This site on an IS110 family transposase from Alphaproteobacteria posed a mixed chemical problem: leucines and aromatic rings, which favor burial, lay among glutamates and arginines, which need water or polar partners. The binder was a nanobody, and both chains are numbered sequentially. All structures and binding effects described here were computed, not observed.

Target sequence: MDQNSTIIAVVELSQSSWLVAGMLPGVERQPRKKLEPNPERLLGLLHRWRDEAVKASRTITRIALAFEAGRSPPRYRVEENL

Starting nanobody: QVQLQESGGGLVQPGGSLRLSCIASGRTDSIDAQGWFRQVPGKERTFVSGIFWIGGFPYYVNSVKGRFTISRDRAKNTVYLQMNSLKPEDTAVYYCAAYDFSTLKDYWGQGTQVTVSS

The two are predicted to dock like this:
């Protein structure tokens, strides 16, 4: 995994909200956002995070996601290309 | 590269029921979540209900909780929306959506009309 070209996002799912934490290459802050449960809002957030990394002079080739729901182990998917 | 096809819309009296189906085809193995949206002419499309493929976690807007149930059949690549206790304000075109968050892609069906006559 190329750390300089991958966004890592962890989504904690609940009935009332989704808590999303990101690690963006080239960006010192680790952004966090509370979303209403709505996949369109999550997609919009991920677009904005990719744009932020691009402004920090990074090429983003993938987004690695992990999902958590209560006590379940994290679930995630990794893509090699965008 | 993912195609979505809705069905099951129609005309129903208040208090009635309909079941919407959304069949996905193509490269469906990359889909993280699916959802239902609805749109009344002249207004923005609004979210209704969704489900994550991993874990099968459903979620709903408050206005449909207890009346609508989202479910899936993995073997048929199909997501359902069971709509009970329908009200005139549920009248809209219902769209199925699918999301590949890893590549920032969304996919949309053509929509199916649901009309609840007052």
């Amino acid at each position: 995994m190329d750390q300089n070209s991958t966004i890592i996002a962890v989504v904690e799912l609940s009935q009332s909200s989704w808590l999303v934490a990101g690690m963006l290459p080239g960006v010192e802050r680790q952004p966090r956002k509370k979303l209403e449960p709505n996949p369109e809002r999550l997609l919009g957030l991920l677009h904005r995070w990719r744009d932020e990394a691009v402004k920090a002079s990074r090429t983003i080739t993938r987004i690695a996601l992990a999902f958590e729901a209560g006590r379940s182990p994290p679930r995630y998917r990794v893509e090699e290309n965008l | 590269q993912v195609q979505l096809q809705e069905s099951g819309g129609g005309l129903v009296q208040p208090g009635g029921s309909l079941r919407l189906s959304c069949i996905a085809s193509g490269r469906t193995d990359s889909i993280d979540a699916q959802g239902w949206f609805r749109q009344v002419p002249g207004k923005e499309r609004t979210f209704v209900s969704g489900i994550f493929w991993i874990g099968g976690f459903p979620y709903y807007v408050n206005s449909v909780k207890g009346r609508f149930t989202i479910s899936r059949d993995r073997a048929k690549n199909t997501v359902y929306l069971q709509m009970n206790s329908l009200k005139p304000e549920d009248t809209a075109v219902y769209y199925c959506a699918a999301y590949d968050f890893s590549t920032l892609k969304d996919y949309w069906g053509q929509g199916t009309q649901v009309t609840v006559s007052s």

Edits were made to the working design, the best one so far, and judged against it.

## Trial 1: Gln34

If Gln34 were changed to Ile, binding would probably be severely compromised. This CDR1 glutamine had no steady target contact, yet the variant could not be placed reliably on the target. The contacts offered no explanation, and the edit was dropped.

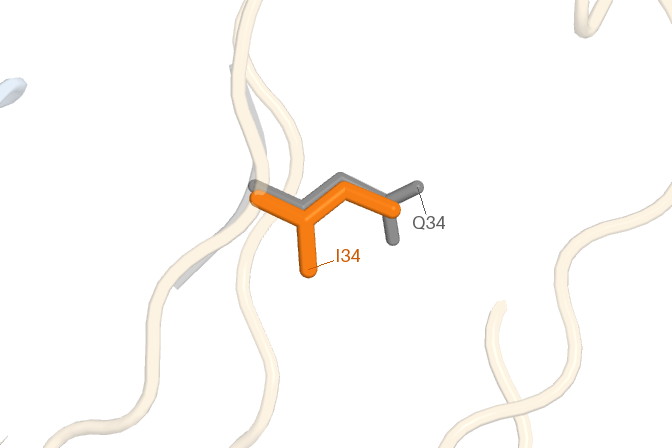
Gln34 to Ile, with the old side chain gray and the new orange; target residues, blue in these close-ups, are too distant to appear. Throughout, dashed lines are the polar contacts of just the one model drawn; the description keeps to bonds found in a majority of the models.

## Trial 2: Ser102 and Thr103

Looking at Ser102 to Gly with Thr103 to Arg, the predicted binding verdict was strongly favorable. In CDR3, Ser102 had hydrogen-bonded to the backbone of target Ile63 and rested against Glu79, while Thr103 lay against Glu79 and Leu82. Both replacements only grazed the target, so contacts did not explain the gain. Glycine may have relaxed the loop, or arginine suited the nearby glutamates. Both edits entered the working design.

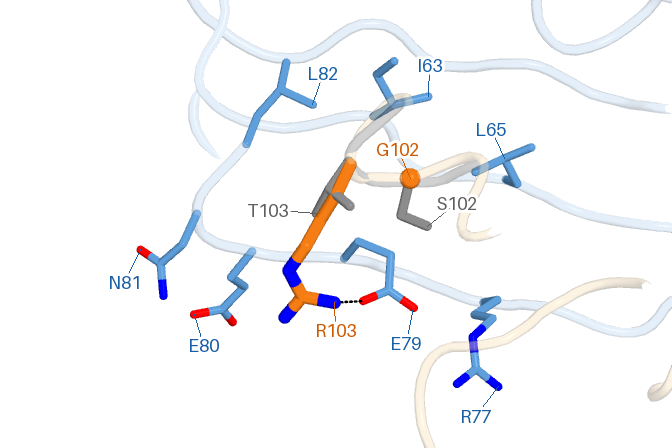
Ser102 to Gly and Thr103 to Arg near target Ile63, Glu79, Glu80 and Leu82.

## Trial 3: Phe57 and Leu104

Phe57 to Trp with Leu104 to Trp was expected to lower affinity. In CDR2, Trp57 kept target Leu13 and Ala69 and added Ser72. In CDR3, Trp104 reached target Ile60 and hydrogen-bonded to the Leu46 backbone, but gave up Leu43 and Leu82. Either larger ring may have fitted poorly, and neither was kept.

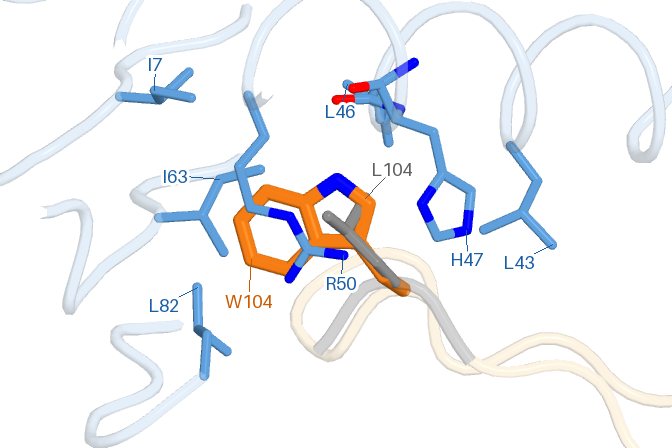
Leu104 to Trp among target Leu43, Leu46, His47, Arg50 and Ile63.

## Trial 4: Tyr99

Following Tyr99 to Pro, predicted binding was sharply reduced. The CDR3 tyrosine had covered Pro39, Glu40 and Leu43 on the target helix, whereas the variant found no dependable pose. Proline removes the broad ring and restricts the backbone, and either could have mattered. Tyr99 stayed.

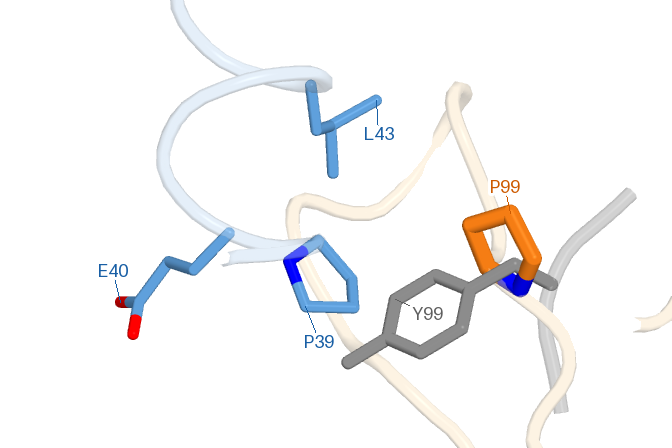
Tyr99 to Pro beside target Pro39, Glu40 and Leu43.

## Trial 5: Tyr99 and Phe101

If Tyr99 were changed to Val and Phe101 to Thr, binding would probably be badly compromised. Phe101 had nestled in CDR3 against target Pro39, Leu42, Leu43, Leu46, Leu65 and Phe67, a hydrophobic pocket between helix and strands. Two short side chains presumably could not replace two rings, and no credible complex emerged. Both edits were discarded.

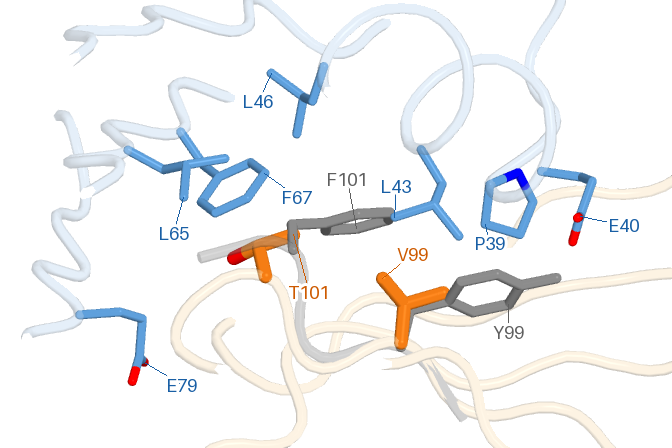
Tyr99 to Val and Phe101 to Thr, overlaid on the earlier pose near target Pro39, Leu43 and Leu65.

## Trial 6: Gln34

Looking at Gln34 to Ile on the current working design, the predicted verdict was favorable. Position 34 still made no steady target contact, but binder Asp100 gained a salt bridge with target Arg77, and binder Arg103 settled against Glu79. The effect was probably indirect, through loop positioning. The edit was kept, and its contrast with trial 1 showed how much the surrounding sequence can matter.

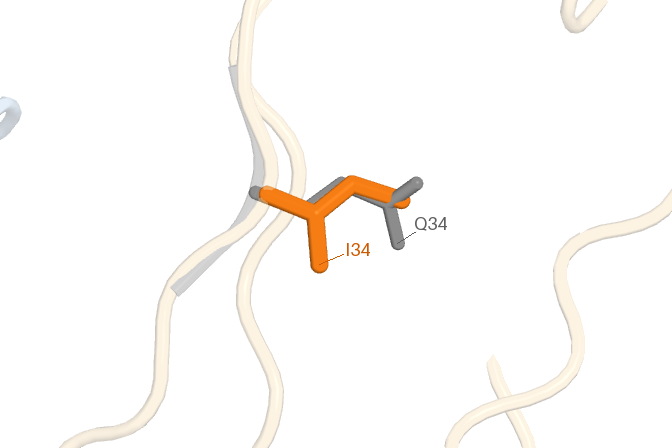
Gln34 to Ile, with no target residue close enough to draw.

## Trial 7: Ser30 and Tyr59

Ser30 to Tyr with Tyr59 to Ser was expected to leave affinity about intact. In CDR1, position 30 kept its backbone hydrogen bond to target Arg77. In CDR2, Ser59 lost the tyrosine's contacts with target Trp18 and Pro39 but hydrogen-bonded to the Pro37 backbone. That bond may have offset the lost packing and a few losses elsewhere. The working design stood.

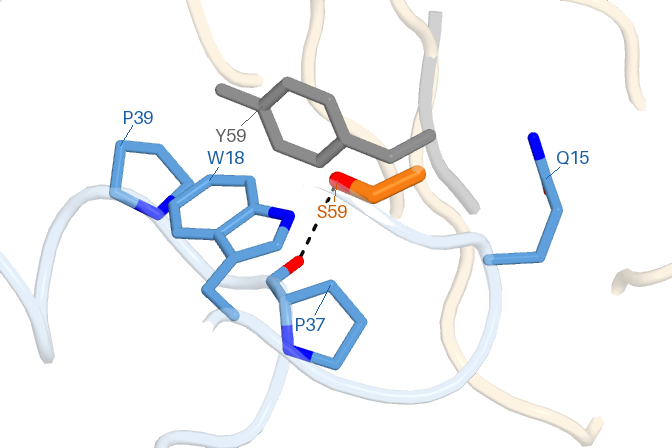
Tyr59 to Ser near target Trp18, Pro37 and Pro39.

## Trial 8: Tyr59 and Leu104

Following Tyr59 to Ala with Leu104 to Tyr, modelled binding was greatly reduced. Ala59 touched only target Pro37, without serine's compensating hydrogen bond. Tyr104 gained a backbone hydrogen bond to target His47 but lost Leu43 and Leu82. Thinner hydrophobic packing at both positions was a plausible cause, and the pair was rejected.

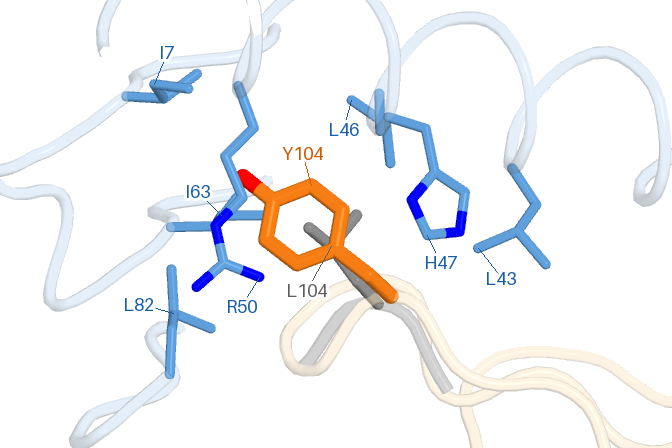
Leu104 to Tyr among target Leu43, Leu46, His47 and Leu82.

## Trial 9: Ser30 and Phe57

If Ser30 were changed to Gly and Phe57 to Ala, binding would probably be compromised. Gly30 lost the bond to target Arg77, and Ala57 no longer reached Leu13, Ser14 or Ala69, a surface too broad for a methyl group. Binder Pro58 also lost its backbone hydrogen bond to target Gln15. Neither edit was retained.

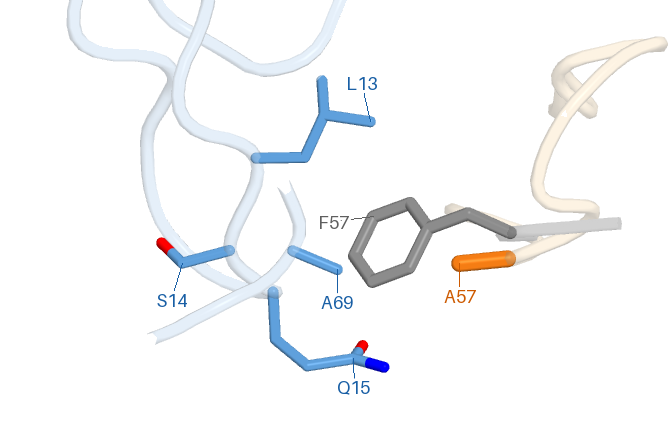
Phe57 to Ala near target Leu13, Ser14, Gln15 and Ala69.

## Trial 10: Gly55 and Asp106

Looking at Gly55 to Val with Asp106 to Arg, the predicted verdict was favorable. In CDR2, valine packed against target Arg75, which glycine had only brushed. In CDR3, Arg106 kept target Leu43 and formed a salt bridge with Glu40, while binder Arg45 lost its own bridge to that glutamate. Binder Tyr99 also gained a hydrogen bond to Glu40. Added packing and better charge matching may both have helped, and both edits were carried forward.

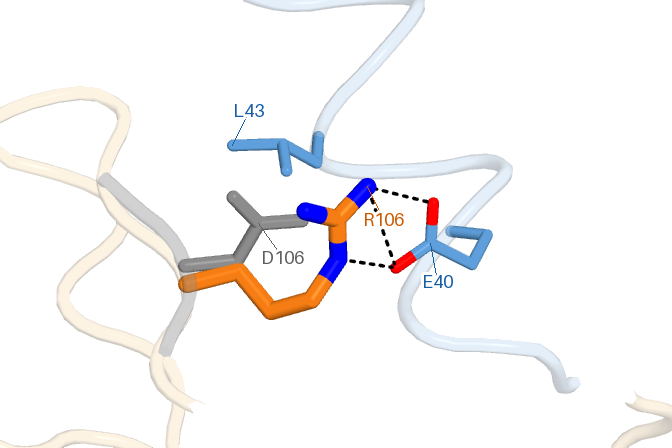
Asp106 to Arg beside target Glu40 and Leu43.

## Trial 11: Leu104

Leu104 to Asp was expected to lower affinity. Leucine had fitted against target Leu43, Leu46, His47, Arg50 and Ile63, whereas aspartate managed only a hydrogen bond to His47. Despite the basic residues nearby, this spot apparently favored hydrocarbon packing over a carboxylate. Leucine stayed.

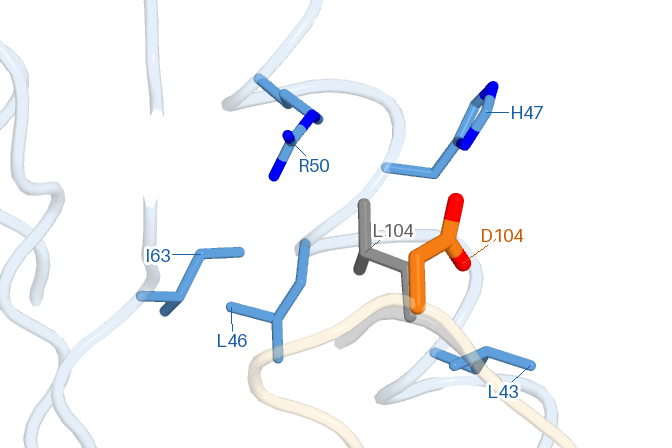
Leu104 to Asp among target Leu43, Leu46, His47, Arg50 and Ile63.

## Trial 12: Tyr59 and Phe101

Following Tyr59 to Glu with Phe101 to Asp, predicted binding fell steeply. No reliable pose remained. One ring had faced target Trp18 and two prolines, the other the leucine-lined pocket. Stripping water from carboxylates against such surfaces is costly, which probably explained the result. Both edits were discarded.

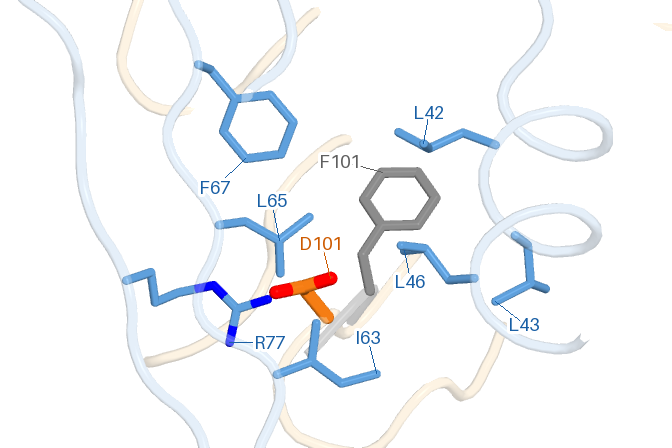
Phe101 to Asp, overlaid on the earlier pose near target Leu42, Leu43, Leu46 and Leu65.

## Trial 13: Ser30

If Ser30 alone were changed to Gly, binding would probably be essentially untouched. The backbone hydrogen bond to target Arg77 survived, as a main-chain interaction can without a side chain. This pointed to Phe57 to Ala as the likelier liability in trial 9, although the working design had since changed. Ser30 was retained.

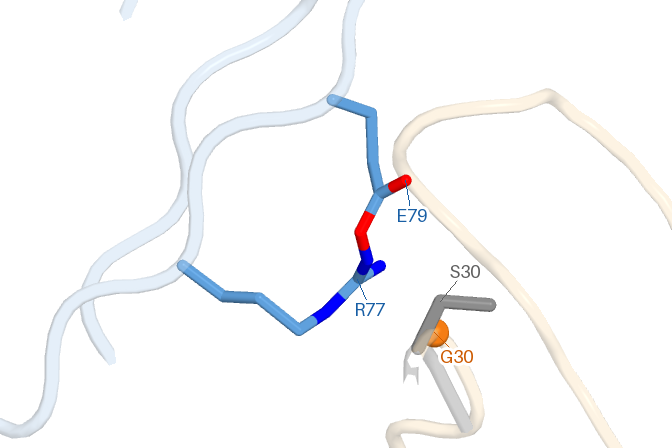
Ser30 to Gly near target Arg77 and Glu79.

## Trial 14: Leu104

Looking at Leu104 to Tyr alone, the predicted verdict was unfavorable. Tyrosine kept target Leu46, His47, Arg50 and Ile63 but lost Leu43, as every replacement here had. Binder Phe101 also lost target Leu65, and binder Arg106 lost Leu43. Leucine's compact, branched shape seemed to fit better and support its neighbors, so it stayed.

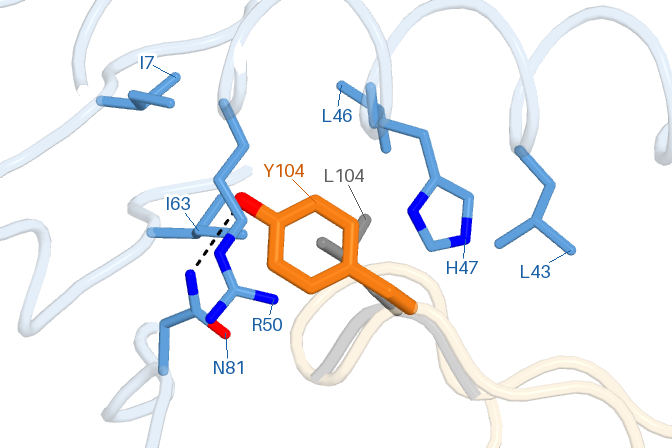
Leu104 to Tyr among target Leu43, Leu46, His47, Arg50 and Ile63.

## Trial 15: Phe52 and Tyr99

Phe52 to Leu with Tyr99 to Leu was expected to lower affinity substantially. In CDR2, Leu52 still touched target Leu13, Trp18 and Phe67. Leu99 kept only target Pro39, losing Leu43 and Glu40, hydrogen bond included. Elsewhere, binder Asp32 came close to the like charge of target Glu80. The visible losses implicated position 99, though leucine may also have packed less snugly at 52. Neither edit was kept.

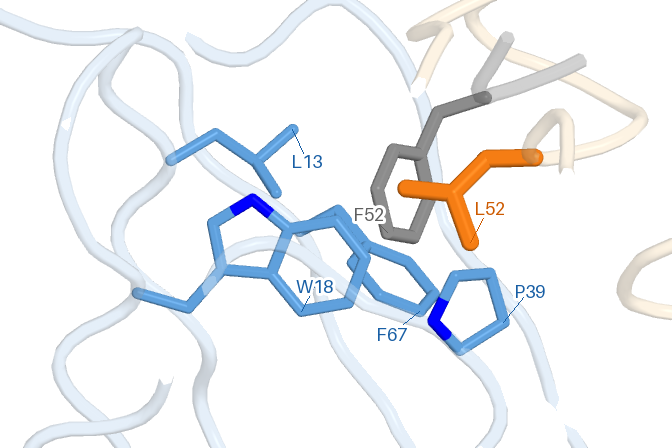
Phe52 to Leu near target Leu13, Trp18, Pro39 and Phe67.

## Trial 16: Lys105

Following Lys105 to Trp, predicted binding was drastically reduced. This CDR3 lysine had only skimmed target Leu43, yet the variant had no trustworthy pose. Contacts did not explain this, though the bulky ring may have disturbed the loop. The edit was dropped.

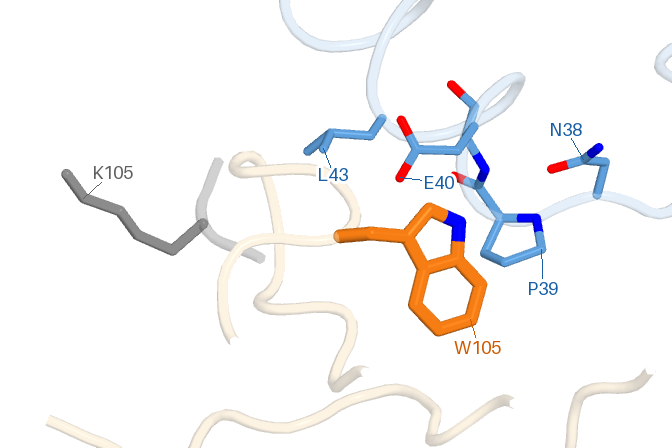
Lys105 to Trp, overlaid on the earlier pose near target Asn38, Pro39, Glu40 and Leu43.

## What the target wants

The best design came from trial 10 and combined Gln34 to Ile, Gly55 to Val, Ser102 to Gly, Thr103 to Arg and Asp106 to Arg. Its interface was confidently modelled, and it was predicted to bind far better than the starting nanobody.

Final nanobody: QVQLQESGGGLVQPGGSLRLSCIASGRTDSIDAIGWFRQVPGKERTFVSGIFWIVGFPYYVNSVKGRFTISRDRAKNTVYLQMNSLKPEDTAVYYCAAYDFGRLKRYWGQGTQVTVSS

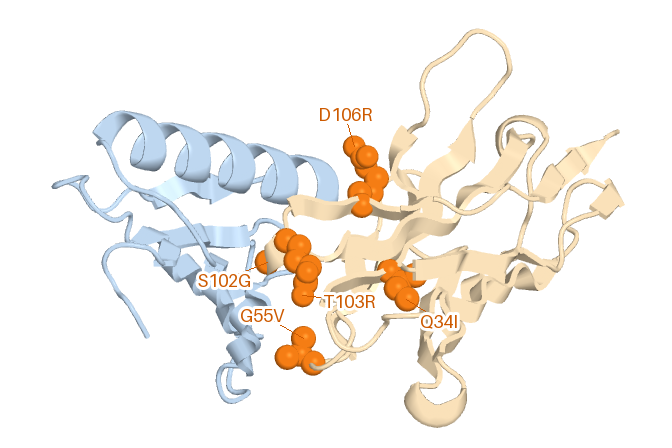
The final complex, with the target pale blue, the binder pale orange and changed side chains as orange spheres.

The predictions favored a hydrophobic core built from binder Phe101 in the leucine-lined pocket, Tyr99 across the helix and a compact leucine at 104. Binder Phe52, Phe57 and Tyr59 covered the patch around target Leu13 and Trp18, although serine was tolerated at 59 in one pairing. Most of these positions were edited only in pairs, leaving their individual weights uncertain.

Around that core, the predictions favored complementary charges: binder Arg106 with target Glu40, Arg103 with Glu79, and Asp32 and Asp100 with Arg77. The favored design also had valine at 55 against target Arg75, glycine at 102 and, in that setting, isoleucine at 34, while position 30 appeared permissive. The predictions argued against carboxylates on hydrophobic surfaces, smaller side chains at 99 and 101, and bulky rings at 104 or 105.